The target is a T9SS type A sorting domain-containing protein from Verrucomicrobiota. Its binding site spans several β-strands and nearby loops, with a hydrophobic patch beside a stretch of serines and threonines.

Target sequence: MKHSLLKTLAILILAGSSIGTAAAEGPLPFEVKVGDQAATHKAGEPFAQIEKPVAADAGISIGNKAEMTIINVHKTAADGVTPDQSAQTAIIILQGTNAGKLDQTMDKQKLSPGKYLLSISSGENTATIKFEVK

Starting binder, a nanobody (VHH): QVQLVESGGGVVQAGGSLRLSCAASGSDFNEIRMAWYRQAPGNVRRLVAAIYTIVDITNYEDSVRGRFTISRDNAENTVSLQMNSLKPEDTAIYYCNVRLWPVLSGLVEDSWGQGTQVTVSS

Backbone model:
Amino acid sequence: MKHSLLKTLAILILAGSSIGTAAAEGPLPFEVKVGDQAATHKAGEPFAQIEKPVAADAGISIGNKAEMTIINVHKTAADGVTPDQSAQTAIIILQGTNAGKLDQTMDKQKLSPGKYLLSISSGENTATIKFEVK
Amino acid sequence: QVQLVESGGGVVQAGGSLRLSCAASGSDFNEIRMAWYRQAPGNVRRLVAAIYTIVDITNYEDSVRGRFTISRDNAENTVSLQMNSLKPEDTAIYYCNVRLWPVLSGLVEDSWGQGTQVTVSS
């Protein structure tokens, strides 16, 4: 099993000094709620976001019906969008459910205050949103 | 990017077996899951089997449960689909799929193979 934070790809491209390298354009394919807030997309932002900071044990709700939802929680740099490669990522597994909590990580990690991305794989759909923990 | 190369497709009589293989290569990556999909003529592409390596869970479409087995070889970075008791309705193009953890961008991404034909004759 690989736990590396290496690689990725795709959109790249590339392009070494590419600006705006990560952007989730258009509406989310399903609703995402954290701490009773729905993620919304603000003009000019690369990802949908949760407007106000949430508690480290805030609830998560995914508006997608799937047997398996896997969520990667990345702490970011100050820009709120670049994953911090020195931080350990947290993984939340929702099997047979579309709701859980931020503190239900596989490694029992408690999220520290800071800016984060939720990268969501749910059935056939994917989404990424940004949020902040207080 | 990840490159996927499928092999093992072909023509087989009903009741026979085939083993599909998919080798993944390319830049460093962490996969969320590896999967096989199939597309029969005139139909949409549908999931056949998936393996979620981080939690060691497999999932199967109901029509293949008990006949097909998905497995992964970590050393070879390959995923295989053993298909037993094949039926004419299993005839389709089979596609390998890998879904990857985001490293640099936060975006979850899917990679697809070009597909391999499986034909089951009565």

Numbering is sequential along each chain and follows no antibody scheme. However plausible, all structures and binding effects here are computed, not measured. Each mutant is made from the best design so far, called the parent sequence, and replaces it only if predicted to bind more strongly.

The first mutant combines N30Y in CDR1 with L104S in CDR3. Binder Asn30 has no steady target contact, and Leu104 only grazes target Pro83 and Gln85. Predicted binding is weaker. No reliable pose emerges, and the sparse original contacts do not explain the loss.

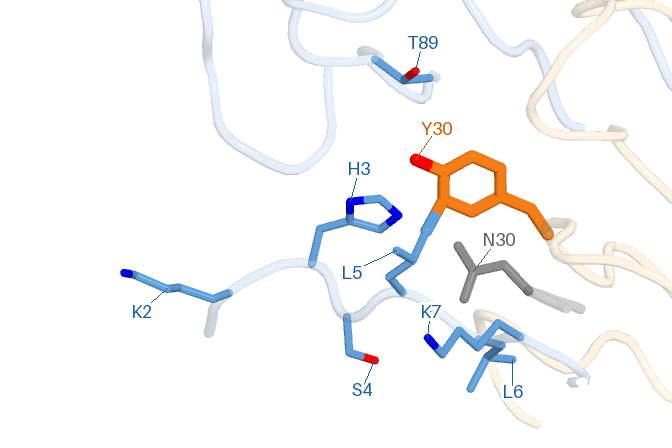
N30Y, with the old side chain gray, the new one orange, and target residues including Leu5, Leu6 and Thr89 blue. In every panel, a dashed line is a polar contact in that particular model; some don't hold up in repeat predictions, and the text doesn't count them.

R99H and V108R both alter CDR3. Binder Arg99 hydrogen-bonds to target Ser121 and the Gly123 backbone, and both it and Val108 rest against target Thr126. This mutant is predicted to bind much more weakly and cannot be placed with confidence. Histidine may be too short to reach arginine's partners, while a long, charged side chain may fit poorly at 108.

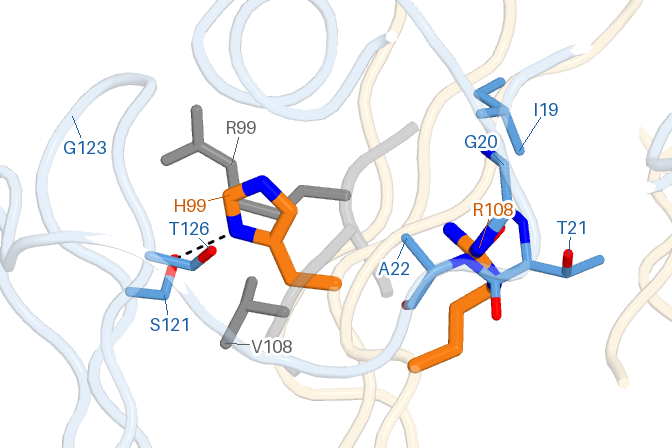
R99H and V108R near target Ser121, Gly123 and Thr126.

N30R and S105W replace the binder's noncontacting Asn30 and its Ser105, which brushes target Pro83. The result is weaker predicted binding, with an uncertain pose. Tryptophan could be too bulky for this edge of the site, but there are no dependable contacts to confirm that.

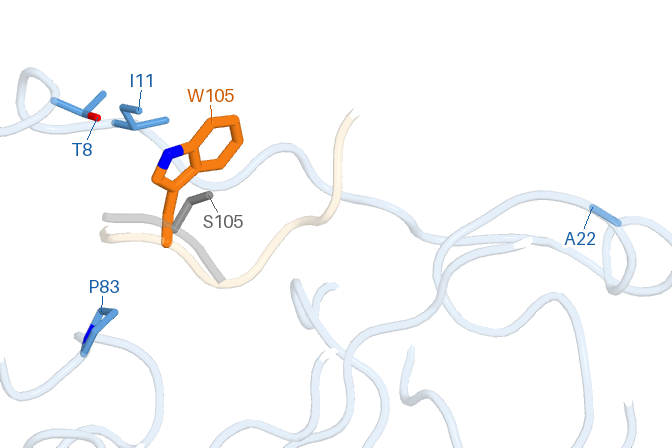
S105W with target Thr8, Ile11, Ala22 and Pro83.

I32Q changes a CDR1 residue lying against target Ile70, and G106P a CDR3 residue whose backbone hydrogen-bonds to target Thr128. Predicted binding is essentially unchanged, so the parent sequence stays. In a shifted pose, Gln32 still meets target Ile70 and adds a hydrogen bond to Asn72. Pro106 lies against target His74, Pro83 and Leu117, with its backbone bonding to His74 and Ser119 instead. Losses elsewhere may cancel these gains, as binder Tyr52 and Trp101 both leave target Ile70.

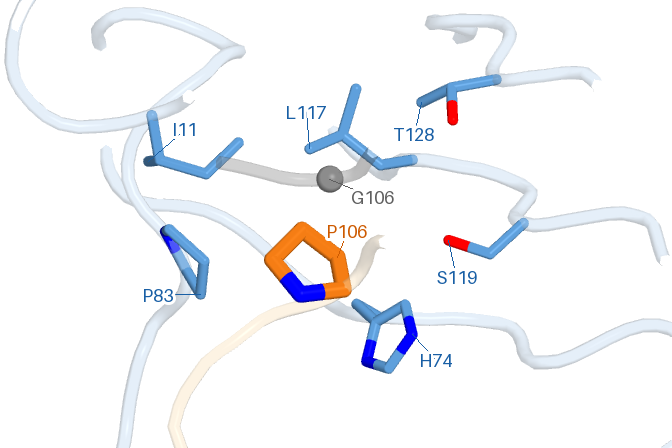
G106P among target His74, Pro83, Leu117, Ser119 and Thr128.

S105T and V108I each add a carbon in CDR3, where Ser105 skims target Pro83 and Val108 contacts target Thr126. Predicted binding is stronger, and both substitutions are carried forward. Thr105 remains peripheral, whereas Ile108 covers target Ser119, Ile120, Ser121 and Thr126. The pose shifts, bringing binder Pro102 onto target Asn72 and letting the binder's Val103 backbone hydrogen-bond to target Gln85. Fuller coverage of the strand may help, although neither substitution is tested alone.

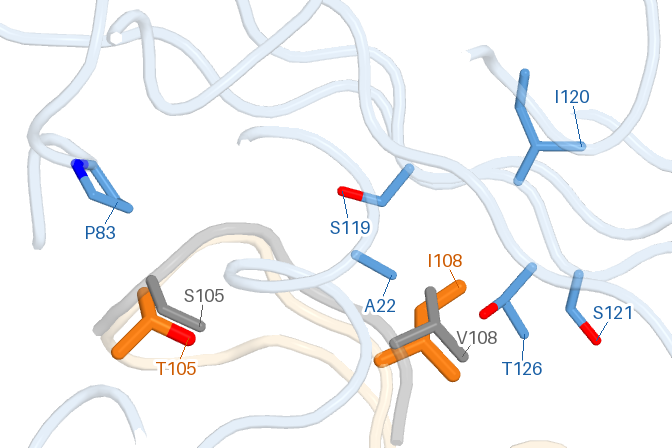
V108I and S105T with target Pro83, Ser119, Ile120, Ser121 and Thr126.

I57Q and I108Q turn two isoleucines into glutamines. Ile57 in CDR2 touches target Met68, and Ile108 lies across target Ser119 to Ser121 and Thr126. Predicted binding weakens sharply, and no trustworthy pose results. Flexible amides may pack less well at these spots and cost more to remove from water.

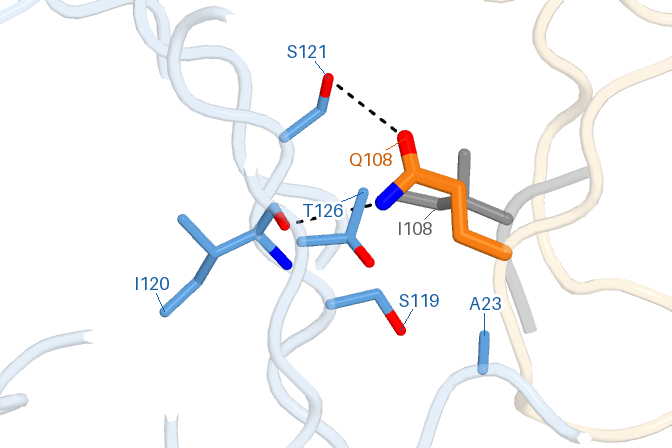
I108Q beside target Ser119, Ile120, Ser121 and Thr126.

L104D and T105V affect neighbours in CDR3. Leu104 lightly touches target Pro83 and Gln85, as Thr105 does target Phe47, Pro83 and Leu117. The pair gives weaker predicted binding. Asp104 keeps the same marginal contacts, while Val105 retains only target Pro83. The added charge or lost hydroxyl might unsettle the loop, but the contacts say little.

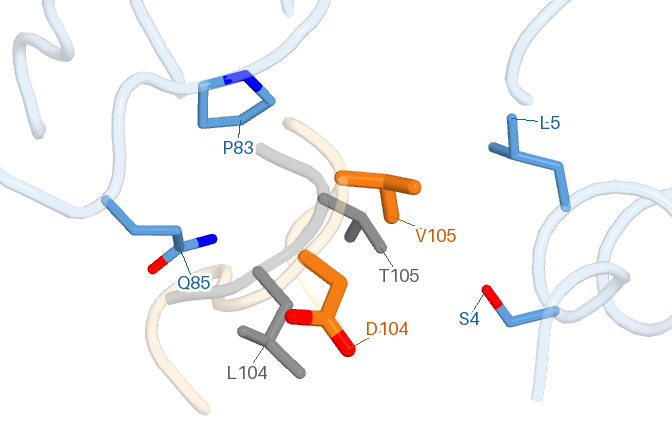
T105V and L104D near target Pro83 and Gln85.

Y52T shrinks a CDR2 side chain that rests on target Met68 and Ile70, and L107V shortens one in CDR3 that meets target Phe47. Binding is predicted to be weaker. Both new residues keep those partners, but the pose moves. Binder Arg99 loses a hydrogen bond to the target's Glu124 backbone, and Pro102 leaves target Asn72. The smaller side chains may seat the binder less favourably.

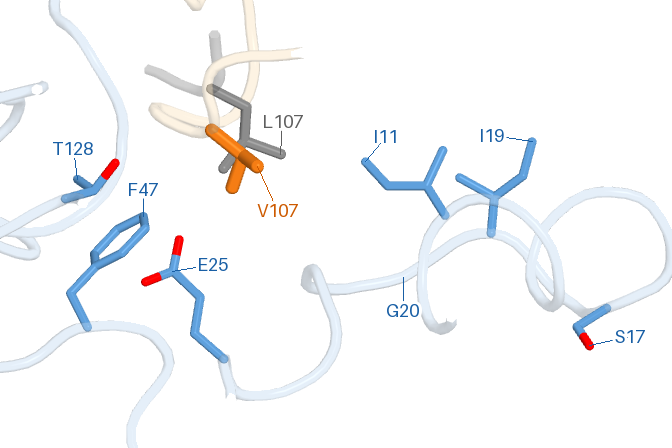
L107V with target Glu25, Phe47 and Thr128.

I54E comes with L104M. In the parent sequence, Ile54 of CDR2 sits against target Ile91 and Met106, while Leu104 grazes target Pro83 and Gln85. Predicted binding weakens. Met104 behaves much like leucine, but Glu54 scarcely reaches target Ile91. Binder Pro102 also loses target Asn72, and Gly106 its backbone bond to target Ser119. A carboxylate is probably a poor match for the hydrophobic patch.

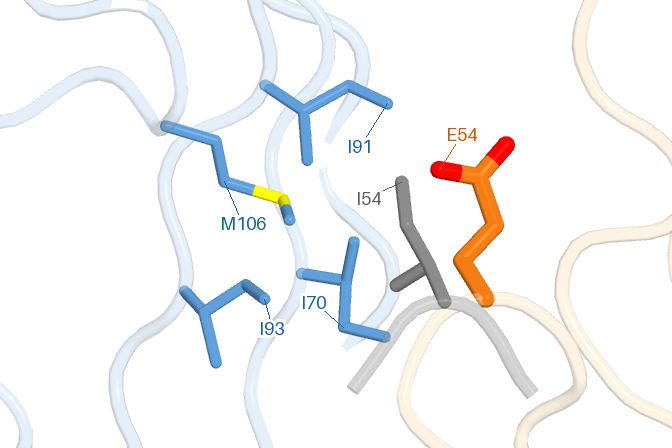
I54E by target Ile70, Ile91, Ile93 and Met106.

I57K and V103R introduce positive charges where binder Ile57 contacts target Met68 and the Val103 backbone bonds to target Gln85. With stronger predicted binding, this mutant becomes the parent sequence. Lys57 keeps target Met68 and reaches Gln95, Arg103 preserves the backbone bond, and binder Val55 gains target Met68. Lysine plausibly suits this border, offering a hydrocarbon stem to methionine and a polar tip to glutamine, though Arg103 may also contribute.

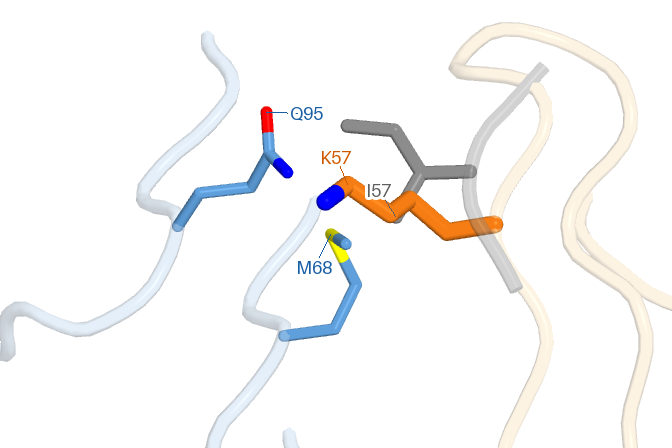
I57K with target Met68 and Gln95.

I54W enlarges the CDR2 residue on target Ile91 and Met106, while K57S trims the one on target Met68 and Gln95. Predicted binding is far weaker, and the binder has no well-defined placement. Serine probably cannot span lysine's contacts, but this pair alone cannot separate that loss from the effect of tryptophan.

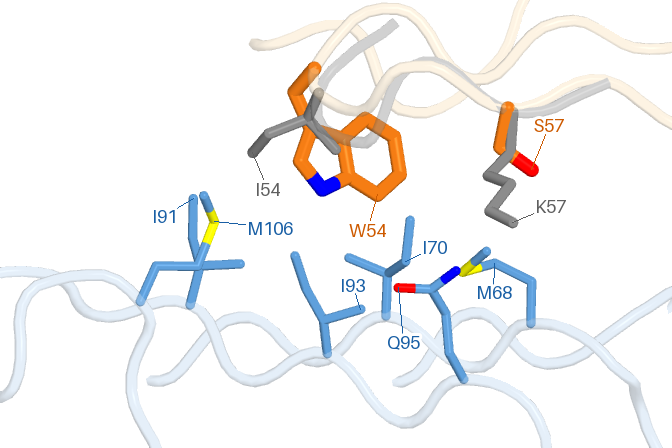
I54W and K57S laid onto the parent sequence's pose, with target Met68, Ile91, Gln95 and Met106.

Y52H and G106E replace binder Tyr52, which lies on target Met68 and Ile70, and Gly106, whose backbone bonds to target Ser119 and Thr128. Much weaker binding is predicted. In the shifted pose, His52 loses target Ile70, and Glu106 meets target His74 and Pro83 but gives up the Thr128 bond. A smaller, more polar ring may cover the hydrophobic patch less well, and glutamate may displace the loop.

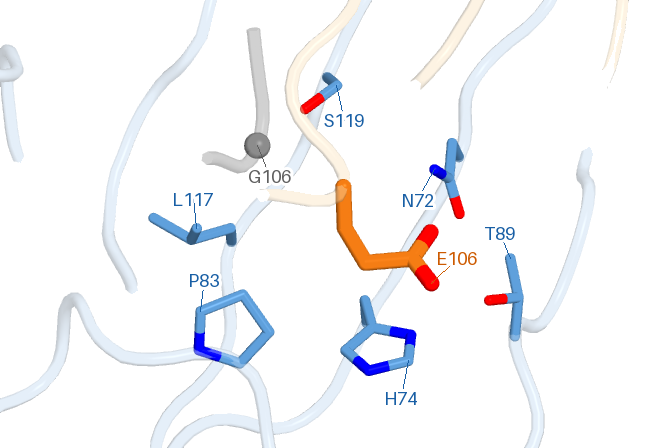
G106E among target His74, Pro83, Leu117 and Ser119.

I54W is next paired with I108H. Binder Ile54 contacts target Ile91 and Met106, and Ile108 spans target Ser119 to Ser121 and Thr126. Predicted binding strengthens, and both substitutions are kept. Trp54 extends its reach to target Ile70 and Ile93, while His108 retains isoleucine's partners. A change of pose brings framework Leu47 to target Gly123 and Glu124, and binder Asn59 to target Glu67. The indole likely covers more hydrophobic surface, and histidine may suit its hydroxyl-rich surroundings. Since Trp54 fits here, K57S is the likelier cause of the earlier loss with I54W.

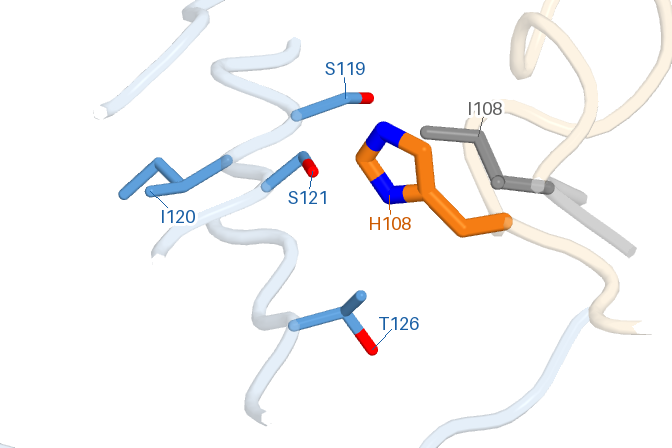
I108H at target Ser119, Ile120, Ser121 and Thr126, with the old binder laid onto the new pose.

N30F and W54L change binder Asn30, still without a steady partner, and Trp54, which covers target Ile70, Ile91, Ile93 and Met106. The mutant shows a large drop in predicted binding. Phe30 finds no lasting contact, and Leu54 reaches only target Ile91 and Met106. The binder shifts, losing the hydrogen bonds from its Arg33 and Leu47 to target Gly123 and Glu124. This suggests that the large ring helps hold the whole pose.

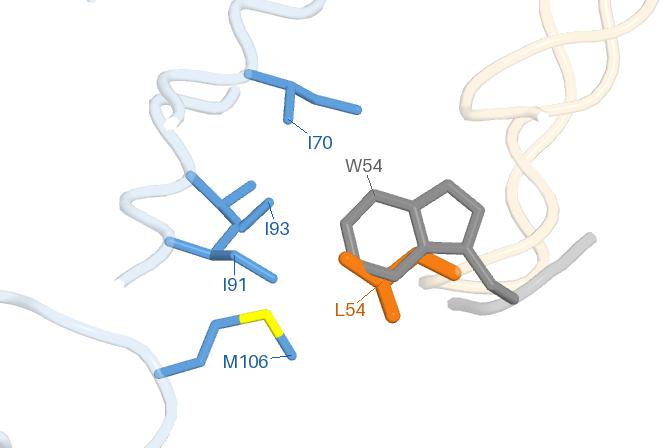
W54L against target Ile70, Ile91, Ile93 and Met106.

E31H alters a CDR1 residue with no steady contact, and N59D a CDR2 residue lying against target Glu67. Predicted binding is much weaker, with no dependable pose. Repulsion between binder Asp59 and target Glu67 is a reasonable explanation, although an effect of His31 cannot be excluded.

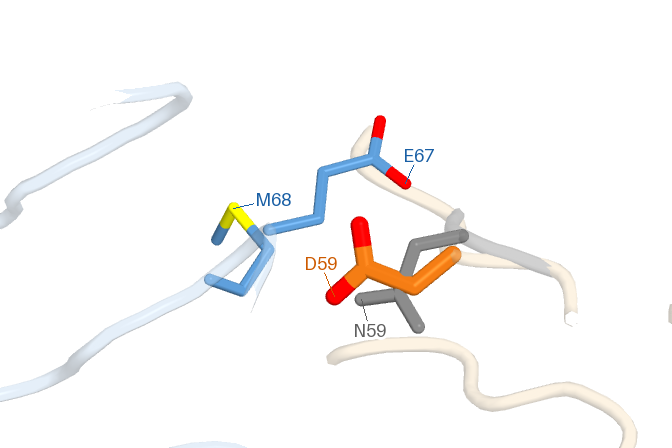
N59D laid onto the parent sequence's pose, beside target Glu67 and Met68.

P102A and R103Y fall in CDR3, where Pro102 rests on target Asn72 and Ser119 and the Arg103 backbone bonds to target Gln85. Together they greatly weaken predicted binding. Tyr103 keeps the backbone bond, but Ala102 has no stable contact, and binder Leu47 leaves target Gly123 and Glu124 as the pose changes. Proline probably supplies both packing and loop rigidity.

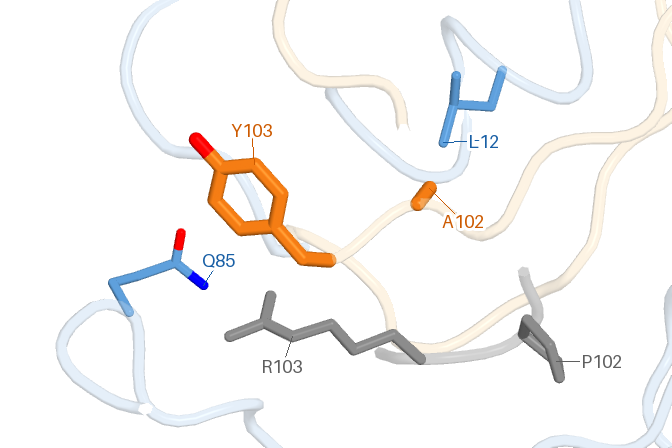
R103Y and P102A near target Leu12 and Gln85, with the old binder laid onto the new pose.

D28E and I32F lie in CDR1, where Asp28 has no steady partner and Ile32 touches target Ile70. Binding is predicted to be stronger, so both enter the parent sequence. Glu28 also lacks a steady partner, while Phe32 bridges target Ile70 and Ser121. In the adjusted pose, binder Pro102 gains target His74, though some contacts lapse, including that of Trp54 with target Ile93. The broader ring at 32 is the likelier contributor, but it is not tested alone.

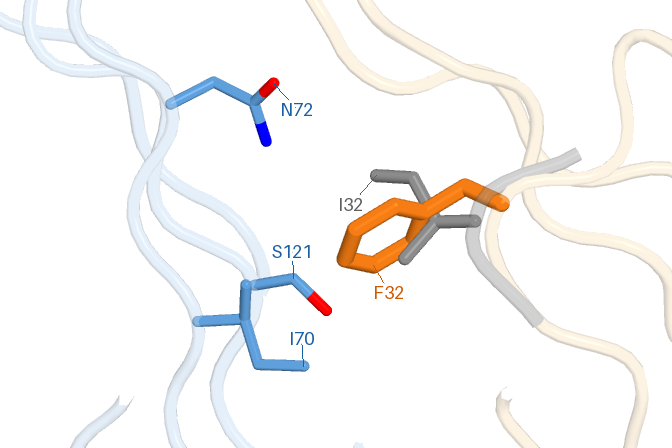
I32F with target Ile70, Asn72 and Ser121, the old binder laid onto the new pose.

W54Y and L104I are conservative changes to binder Trp54, now on target Ile70, Ile91 and Met106, and Leu104, which skims target Pro83 and Gln85. Predicted binding comes out far weaker. Ile104 stays peripheral, and Tyr54 loses target Ile70. The pose moves, separating binder Arg33 and Leu47 from target Gly123 and breaking the salt bridge between framework Arg46 and target Glu124. The resemblance to W54L suggests that tryptophan's size and shape matter more than aromaticity alone.

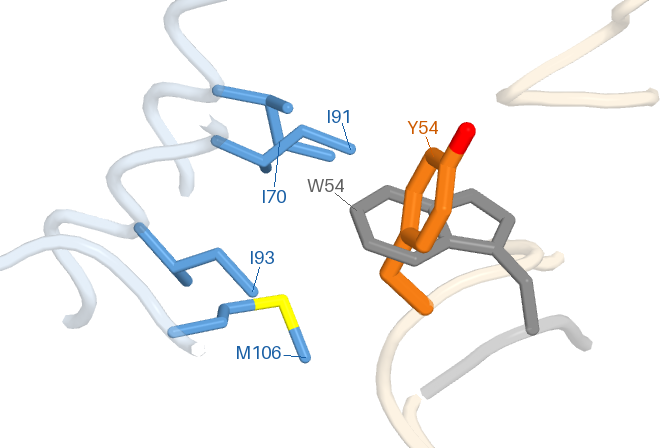
W54Y beside target Ile70, Ile91, Ile93 and Met106.

The best design overall carries D28E, I32F, I54W, I57K, V103R, S105T and V108H relative to the start. Its predicted binding is much stronger than the starting nanobody's, and its interface is modelled with confidence.

Final sequence: QVQLVESGGGVVQAGGSLRLSCAASGSEFNEFRMAWYRQAPGNVRRLVAAIYTWVDKTNYEDSVRGRFTISRDNAENTVSLQMNSLKPEDTAIYYCNVRLWPRLTGLHEDSWGQGTQVTVSS

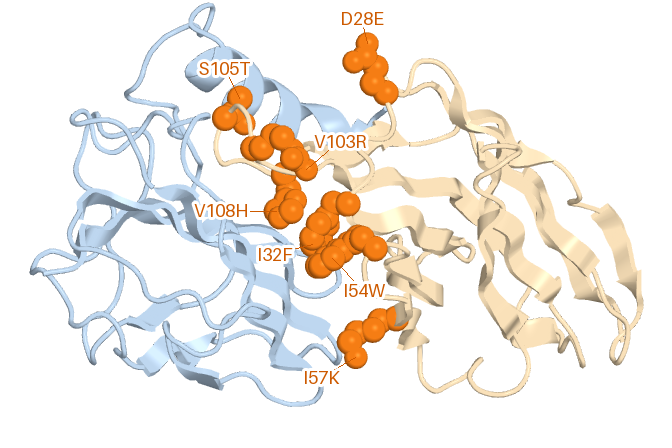
The final complex, with the target pale blue, the binder pale orange and side chains that differ from the start as orange spheres.

For this target, the predictions favor broad aromatic coverage of the hydrophobic patch at Met68, Ile70, Ile91 and Met106, supplied by binder Phe32, Tyr52 and Trp54 with help from Val55. At the patch's edge they favor a long side chain with a polar tip at binder position 57, hydrogen-bonding to target Gln95, and a neutral Asn59 beside target Glu67, which pairs with framework Arg65. The target's Gly123 and Glu124 take hydrogen bonds and complementary charge from binder Arg33, Arg46, Arg99 and the Leu47 backbone.

Along CDR3, the favored arrangement puts Trp101 and Pro102 around target Asn72, Leu107 on target Phe47, and histidine or isoleucine at 108 across target Ser119, Ser121 and Thr126. The binder's backbone at 103 and 106 adds hydrogen bonds.

Because the substitutions come in pairs, individual preferences are inferences. With that caution, the predictions argue against acidic residues at binder positions 54, 59 and 106, smaller replacements for Tyr52, Trp54, Arg99 or Pro102, serine or glutamine at 57, and arginine or glutamine at 108.